Substitutions in a minibinder against a Catenuloplanes SARP family activator

The starting design was a 63-residue helical minibinder, modelled with its second and third helices lying against a DNA-binding SARP family transcriptional activator from Catenuloplanes. All structures and binding outcomes here are computer predictions, not measurements.

Target sequence, possibly one domain of the protein: MTDALEFGVLEFGVLGPLRMWPPGADATLTAPRLRGLLTLLLVEAEPVPAGQAAAACGGRGTAGPVHVAIHRLRRWLGEHGGPRLDLTPAGYRLDVPVEAVDVGRFRRLVADGRARRDTGTLIEALELWRGPVAADAPHTLRQRYAVRTLDRVRREVTTEVAAACLADGTAHRSLPLVERMAESAPLDELAQSLRALTLAACGLQAEALDVIARTTRLLAEELGVDAGAHLAEARLRVLRQDFAVGQLPLISHMA

Starting binder: DDEERIERIIAFLAQVAGDPFLLESLLDEVAEDWQDGNVPSLDEVRDFYRMLKRADDEDDDDD

Modelled complex:
């Protein structure tokens, strides 16, 4: 019954490797240049000038093929019921509904969850993520400000959720999200501190202390530095079993 | 004479208008060049058309 209302409109995901739904379409866009170009157009909120698209196509030092890539992507989109790819005075842009892209859904859920102070809505936003933004894209695309900003917002929201769950005694709700964030950032003292606090709040104090010890060793071995204030504070709180603290260091970054 | 160049380009585009995707791509190229202050020659437009046709005829050009 309701399936008759699901149109053949493509949906896109870039909160992880590039994915498209329904999956039949995903299987037919295999050219790395076209996948990179599509990913760039999906992560950027502003039109993309032709001269900036070359790095996203994975090509070295040539802007000439970008017009061919645009033409081929435009044809592929037309053949698969995808959005229009338009040239504006400021560059190329996909005319795609915000809710058809996981980035758009993520941003809406974060805005809603923050406005209502609803931890459950923030958790729903984080569950859209399947990995680092544009995980299968060329390194140069993944270095773009838009991509790094999304990764930063993910960490900020994860910290907000972790803090809320620690404060109300429901740390088990945040543990999977905090673990995924911390796994991607082994040298990030704030991420590992949140991991340790969350583990300890779940009753896993020995594992929490092990996280702190491993991170301290890794900082010394890889960077030649001692543990900083975040990790030292987390260690004290784990030893004291003091997890109901309202102020986490990353929260001041959110103003 | 940019007006004469444009008229010749339009005549060529009308001859190849049977493929709306090719037409849109050719129009984009002319518009970009015009924004840069250079109306392209007909030969440049024809060369771009041939490049696009070649790309369309190939299944895999990103190996």

The site centred on a target helix bearing His67, Val68, His71, Arg72, Arg74 and Arg75, beside strands bearing Asp86, Leu87 and Tyr92. The binder's Asp19, Glu24, Asp28, Asp56 and Asp61 formed salt bridges with target arginines, while its Phe21, Leu22, Phe48, Met51 and Leu52 packed along the target helix. Each step was made on, and compared with, the best design so far, called the template.

Step 1. Binder Glu32 was changed to Ser and Asp62 to Ala. Glu32 had packed on target Leu87 and hydrogen-bonded to Tyr92, while Asp62 had only grazed target Pro32. Set against the template, the variant was predicted to be a roughly equivalent binder, and it was not kept. Ser32 only brushed Leu87, and Ala62 had no stable contact. The bond to Tyr92 therefore seemed dispensable.

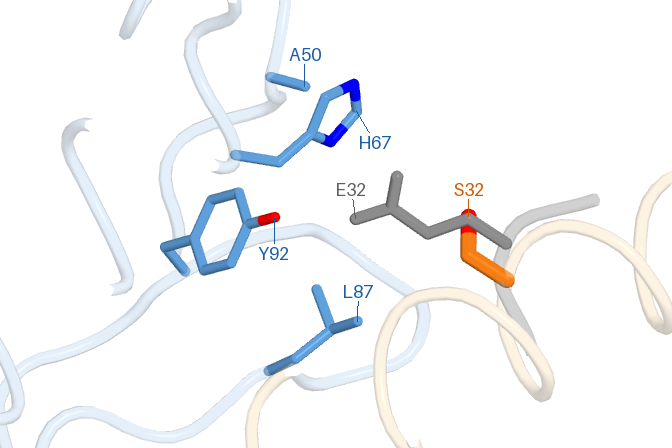
Glu32 to Ser near target Ala50, His67, Leu87 and Tyr92, with the old side chain gray, the new one orange and target residues blue. These views use one predicted model apiece and draw its polar contacts as dashes; a bond that most other predictions lack is treated as absent in the text.

Step 2. Asp61 and Asp62, in the binder's tail, were both changed to Gly. Asp61 had lain against target Arg72 in a salt bridge, and Asp62 had skimmed Pro32. Our calculations indicated that the pair was about neutral toward complex formation, so the template stayed. Neither glycine held a contact, and binder Asp56 stopped packing on target His71. An exposed salt bridge from a flexible tail was probably worth little.

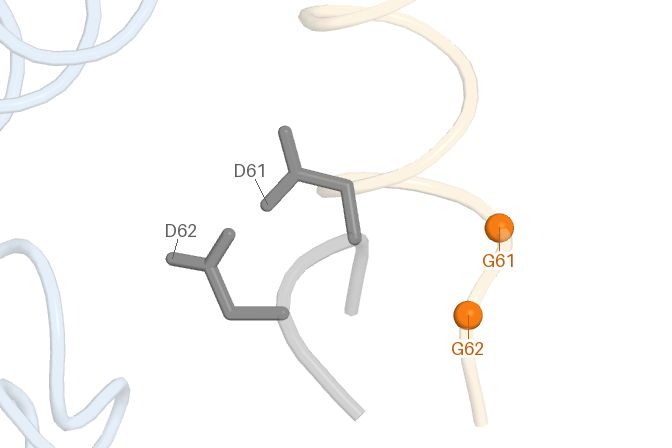
Asp61 to Gly and Asp62 to Gly, with the old binder laid onto the new pose and no target residue near enough to draw.

Step 3. Binder Leu22 was changed to Val and Asp56 to Glu. Both had packed on target His71, and Asp56 had also hydrogen-bonded to it and paired with Arg75. Judged against the template, the variant's predicted hold was looser, and it was dropped. The model could not place it reliably. Valine shortens a packing side chain and glutamate moves a carboxylate outward, so either might have spoiled the fit around His71.

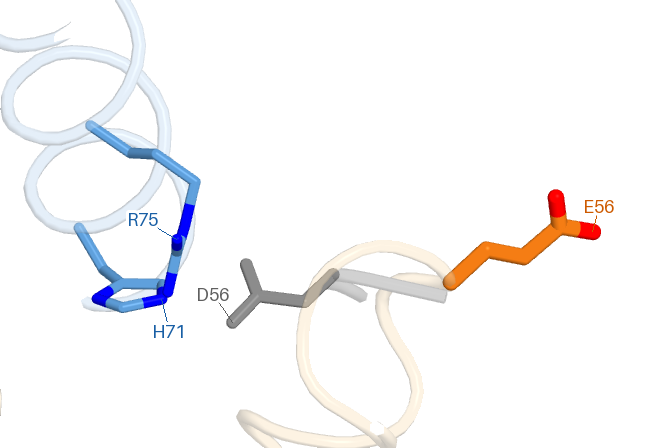
Asp56 to Glu beside target His71 and Arg75, with the variant laid onto the earlier pose.

Step 4. Glu24 was changed to Gln and Glu32 to Leu, both in the binder's second helix. Glu24 had packed on target Arg74 and formed salt bridges with Arg74 and Arg84, but sat near the like-charged Asp86. Glu32 had met Leu87 and Tyr92. As a result of these substitutions, predicted affinity was gained, and the variant became the template. Gln24 still packed on Arg74, while Leu32 packed on His67 and Leu87. Relief of repulsion from Asp86, better nonpolar packing, or both may have outweighed the lost polar bonds.

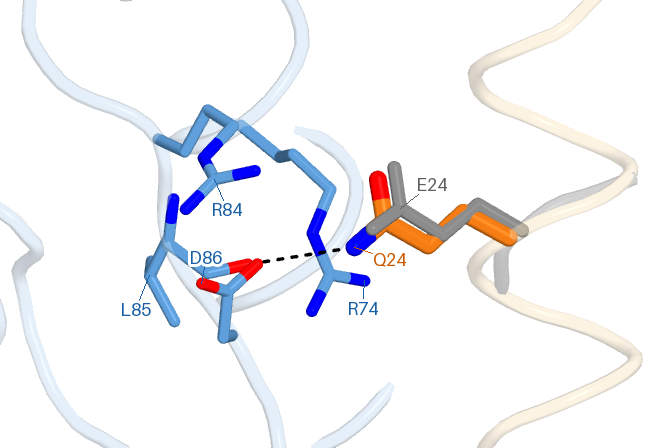
Glu24 to Gln among target Arg74, Arg84, Leu85 and Asp86.

Step 5. Ile10 was changed to Met in the binder's first helix, where it had made no lasting target contact. The sequence containing Met10 was predicted to bind with much the same tightness and was not retained. Met10 also stayed off the target, although binder Asp56 now packed on target Arg75. One nonpolar residue apparently served as well as the other here.

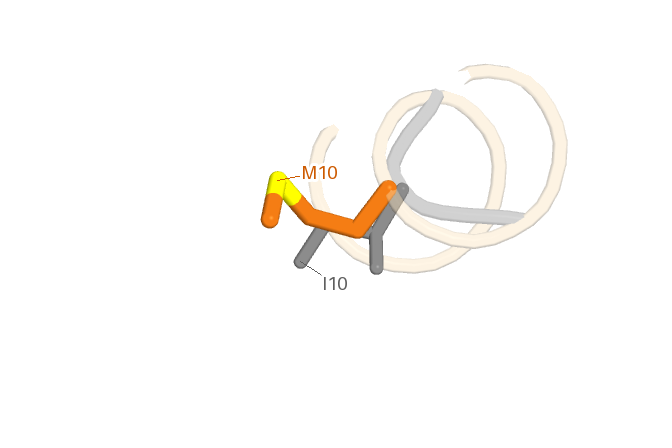
Ile10 to Met, with no target residue near enough to draw.

Step 6. Binder Phe21 was changed to Leu and Glu29 to Phe. Phe21 had rested on target Arg74, Arg75 and Gly78, and Glu29 had hydrogen-bonded to His67. Set against the template, this variant was a stronger predicted binder, and both substitutions were carried forward. Leu21 kept the packing on both arginines, and Phe29 packed on His67. Elsewhere, binder Gln24 gained a hydrogen bond to target Asp86, Leu32 reached Ala50, and Ala55 settled against Arg72. An aromatic ring suits a histidine's flat face, but the benefit could have come from either substitution or from the wider adjustment.

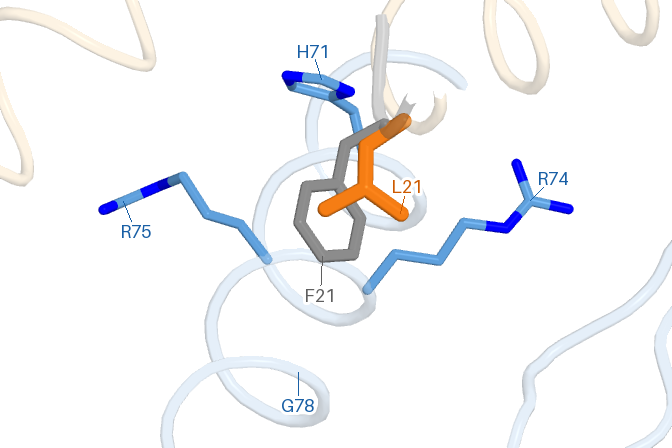
Phe21 to Leu beside target His71, Arg74, Arg75 and Gly78.

Step 7. Binder Ser25 was changed to Ala and Asp28 to Leu. Ser25 had packed on target His71 and hydrogen-bonded to it, while Asp28 had paired with Arg74 and packed on Leu87. Our calculations indicated that the substitutions strongly disfavored complex formation, and they were discarded. No dependable binding position emerged. Both removed polar groups from the middle of the interface, possibly leaving His71 or Arg74 without a partner, but their effects could not be separated.

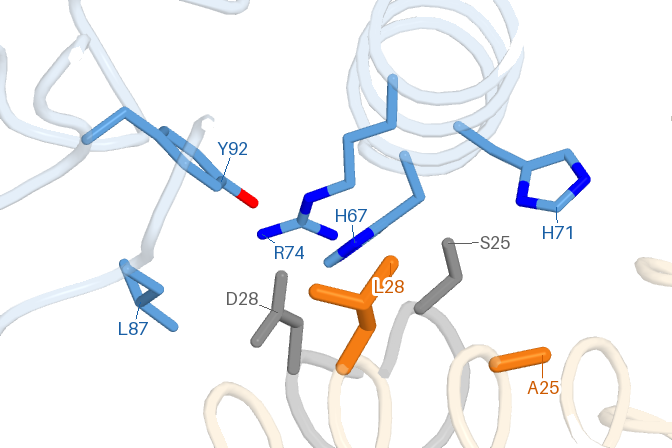
Asp28 to Leu and Ser25 to Ala near target His67, His71, Arg74, Leu87 and Tyr92, with the variant laid onto the earlier pose.

Step 8. Binder Ser25, the hydrogen-bond partner of target His71, was changed to Glu on its own. Judged against the template, the variant's computed hold was far looser, so serine stayed. Its placement on the target was uncertain. Although an acid might seem suited to the nearby Arg74, glutamate was probably too large for this close approach, or too costly to bury.

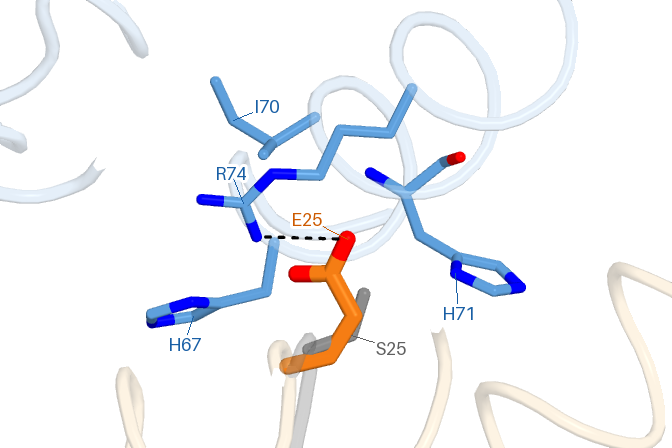
Ser25 to Glu among target His67, Ile70, His71 and Arg74.

Step 9. Binder Asp28 was changed to Ala and Asp56 to Gly. Asp28 had engaged target Arg74 and Leu87, and Asp56 had engaged His71 and Arg75. As a result, much predicted affinity was lost, and the template stood. The model settled on no trustworthy arrangement. Removing both salt bridges was a plausible cause, and glycine may also have loosened the third helix. Neither substitution could be blamed alone.

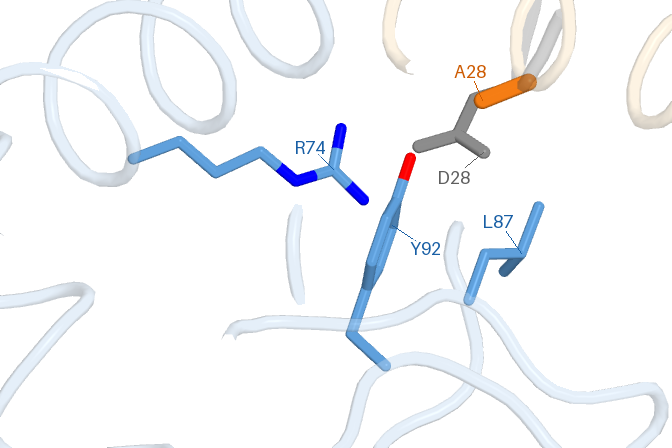
Asp28 to Ala near target Arg74, Leu87 and Tyr92, with the variant laid onto the earlier pose.

Step 10. Binder Ser25 was changed to Arg and Phe48 to Leu. These had packed on target His71 and His67 respectively, Ser25 also making its hydrogen bond. The sequence containing both was predicted to bind much more loosely and was set aside. It could not be positioned with confidence. Arginine would bring bulk and positive charge close to target Arg74, and step 8 made position 25 the likelier cause, though this step alone could not clear Leu48.

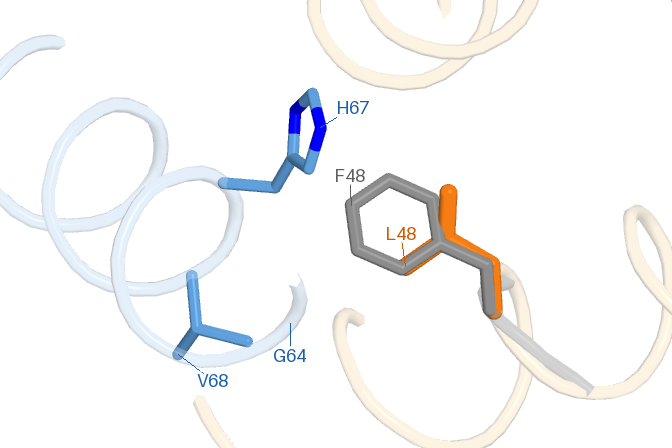
Phe48 to Leu near target Gly64, His67 and Val68, with the variant laid onto the earlier pose.

Step 11. Binder Leu22 was changed to Ile and Met51 to Gln. Leu22 had packed on target His71, and Met51 on Val68. Set against the template, the variant was a stronger binder in the model, and it became the new template. Ile22 only grazed His71 and Arg75, and Gln51 only grazed Gly64 and Val68. These lighter contacts did not explain the gain.

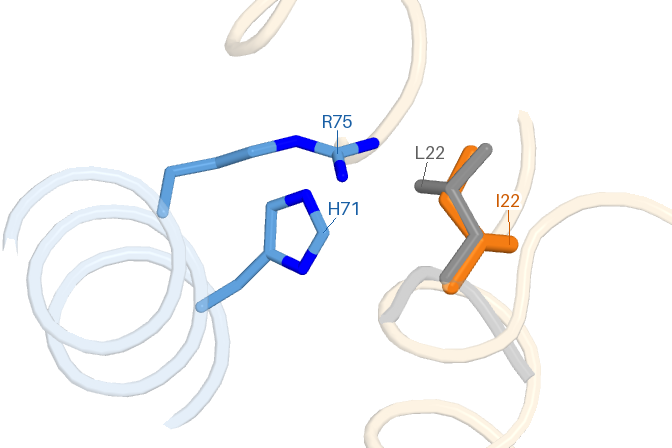
Leu22 to Ile beside target His71 and Arg75.

Step 12. Phe48, which had packed on target His67 from the binder's third helix, was changed to Leu alone. Our calculations indicated that this favored complex formation, and it was carried forward. Leu48 still packed on His67. Binder Leu32 lost its packing there, and Ser25 lost both its packing and its hydrogen bond with His71. The contacts gave no clear reason for the gain, though a smaller side chain may have fitted better now that Phe29 shared His67. The result also pointed to Arg25 as the trouble in step 10, although the template had since changed.

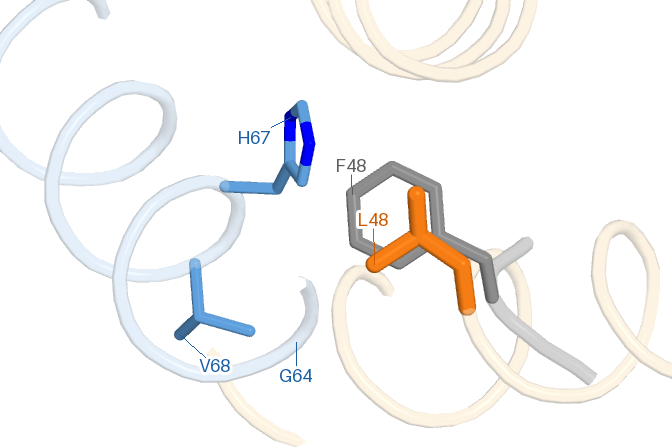
Phe48 to Leu beside target Gly64, His67 and Val68.

Step 13. Leu27 was changed to Val in the binder's second helix, where it had no persistent target contact. Judged against the template, the predicted hold was neither notably firmer nor looser, and leucine stayed. Val27 made no contact either, which probably explained the indifference.

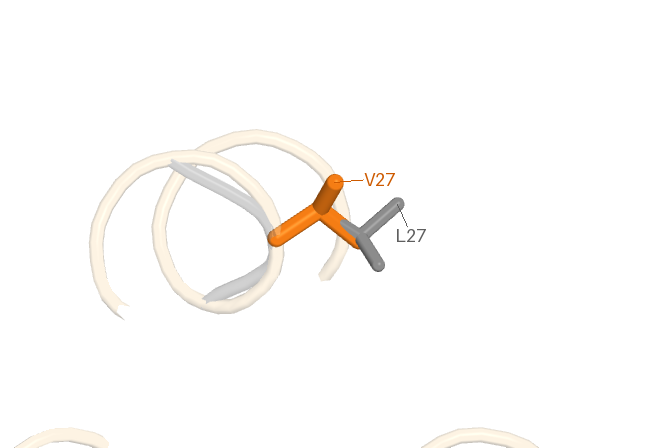
Leu27 to Val, with no target residue near enough to draw.

Step 14. Binder Ser25 was changed to Thr and Ala31 to Val. By now Ser25 only lightly touched target His67, His71 and Arg74, while Ala31 brushed Leu87. With these substitutions predicted affinity was lost, and neither was kept. Thr25 packed on both histidines and hydrogen-bonded to Arg74, binder Ile22 packed on His71, and Val31 still only brushed Leu87. The added contacts did not account for the decline. Crowding at position 25 was possible, as was strain from two beta-branched residues, which suit helices poorly.

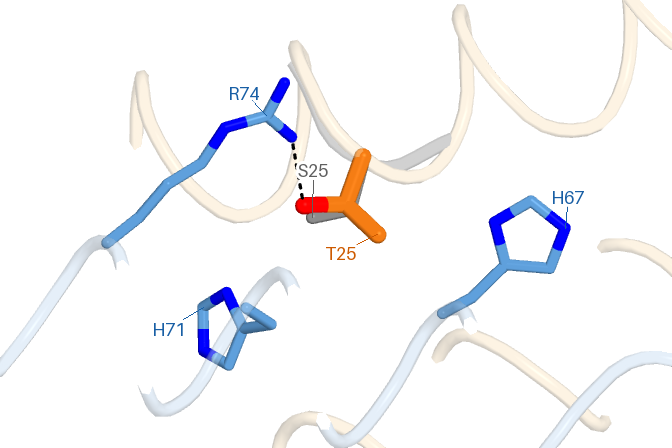
Ser25 to Thr among target His67, His71 and Arg74.

Step 15. Arg5 was changed to Lys and Ile10 to Met in the binder's first helix, and neither had been in regular contact with the target. The sequence containing them was predicted to bind about as tightly as the template, which was retained. Both new residues stayed clear of the interface, where conservative substitutions would be expected to matter little.

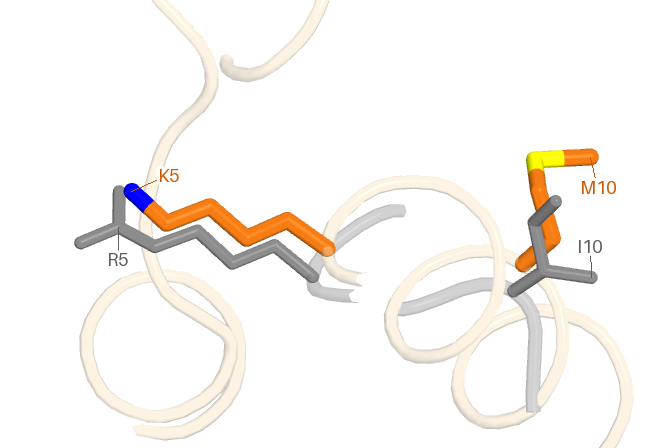
Arg5 to Lys and Ile10 to Met, with no target residue near enough to draw.

Step 16. Ala55, which had packed on target Arg72 from the binder's third helix, was changed to Pro. Set against the template, the variant was a far weaker predicted binder and was discarded. Pro55 held no target contact. Binder Asp19 lost its salt bridge to Arg75, Leu21 its packing on Arg74, and Asp56 its hydrogen bond to His71. In exchange, Ile22 packed on His71, Ser25 hydrogen-bonded to it, and Asp56 packed on Arg72. Proline cannot donate a backbone hydrogen bond, and it probably distorted the helix and shifted the interface.

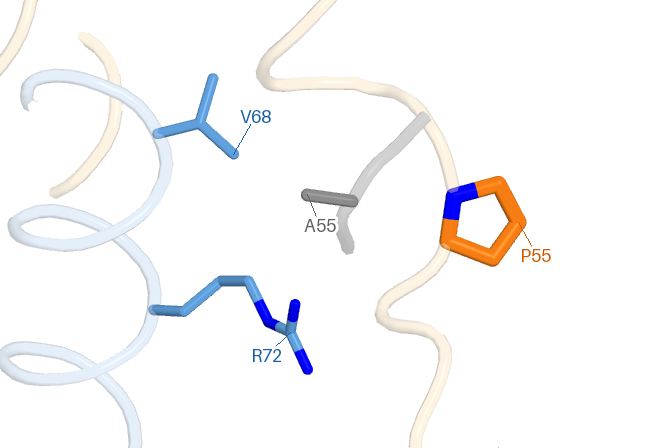
Ala55 to Pro beside target Val68 and Arg72.

The best design was the template from step 12. It carried Phe21 to Leu, Leu22 to Ile, Glu24 to Gln, Glu29 to Phe, Glu32 to Leu, Phe48 to Leu and Met51 to Gln. It was predicted to bind far better than the start, with a confidently modelled interface.

Final binder: DDEERIERIIAFLAQVAGDPLILQSLLDFVALDWQDGNVPSLDEVRDLYRQLKRADDEDDDDD

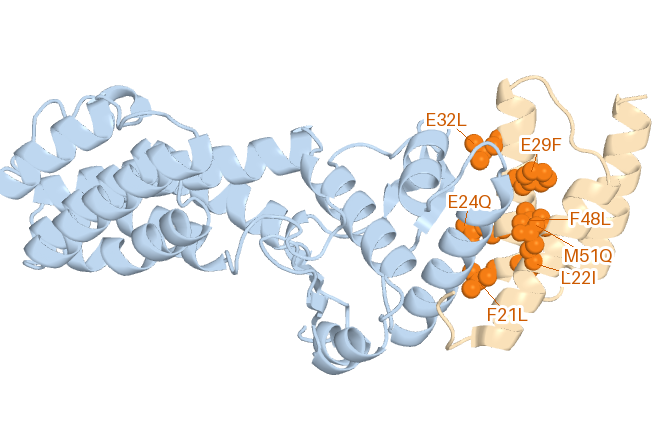
The whole final complex, with the target pale blue, the binder pale orange and the side chains that differ from the start as orange spheres.

For this target, the predictions favored acids facing the arginines: binder Asp28 at target Arg74, and Asp19 and Asp56 at Arg75, with Asp56 also bonding to His71. Near target Asp86 they favored the neutral amide of Gln24. Nonpolar packing supplied the rest, with binder Leu21 on Arg74 and Arg75, Phe29 on Ala63 and His67, Leu32 on Ala50 and Leu87, Leu48 on His67, Leu52 on Val68 and His71, and Ala55 on Arg72. Position 25 did best as a small serine, even without its hydrogen bond. Most of these preferences came from paired substitutions or modelled contacts, and among the gains only Leu48 was isolated.

The predictions argued against large or charged residues at position 25, proline at position 55, and replacing Asp28 and Asp56 together. The acids at 61 and 62 and conservative changes away from the interface mattered little, and extra contacts alone were no guide to stronger predicted binding.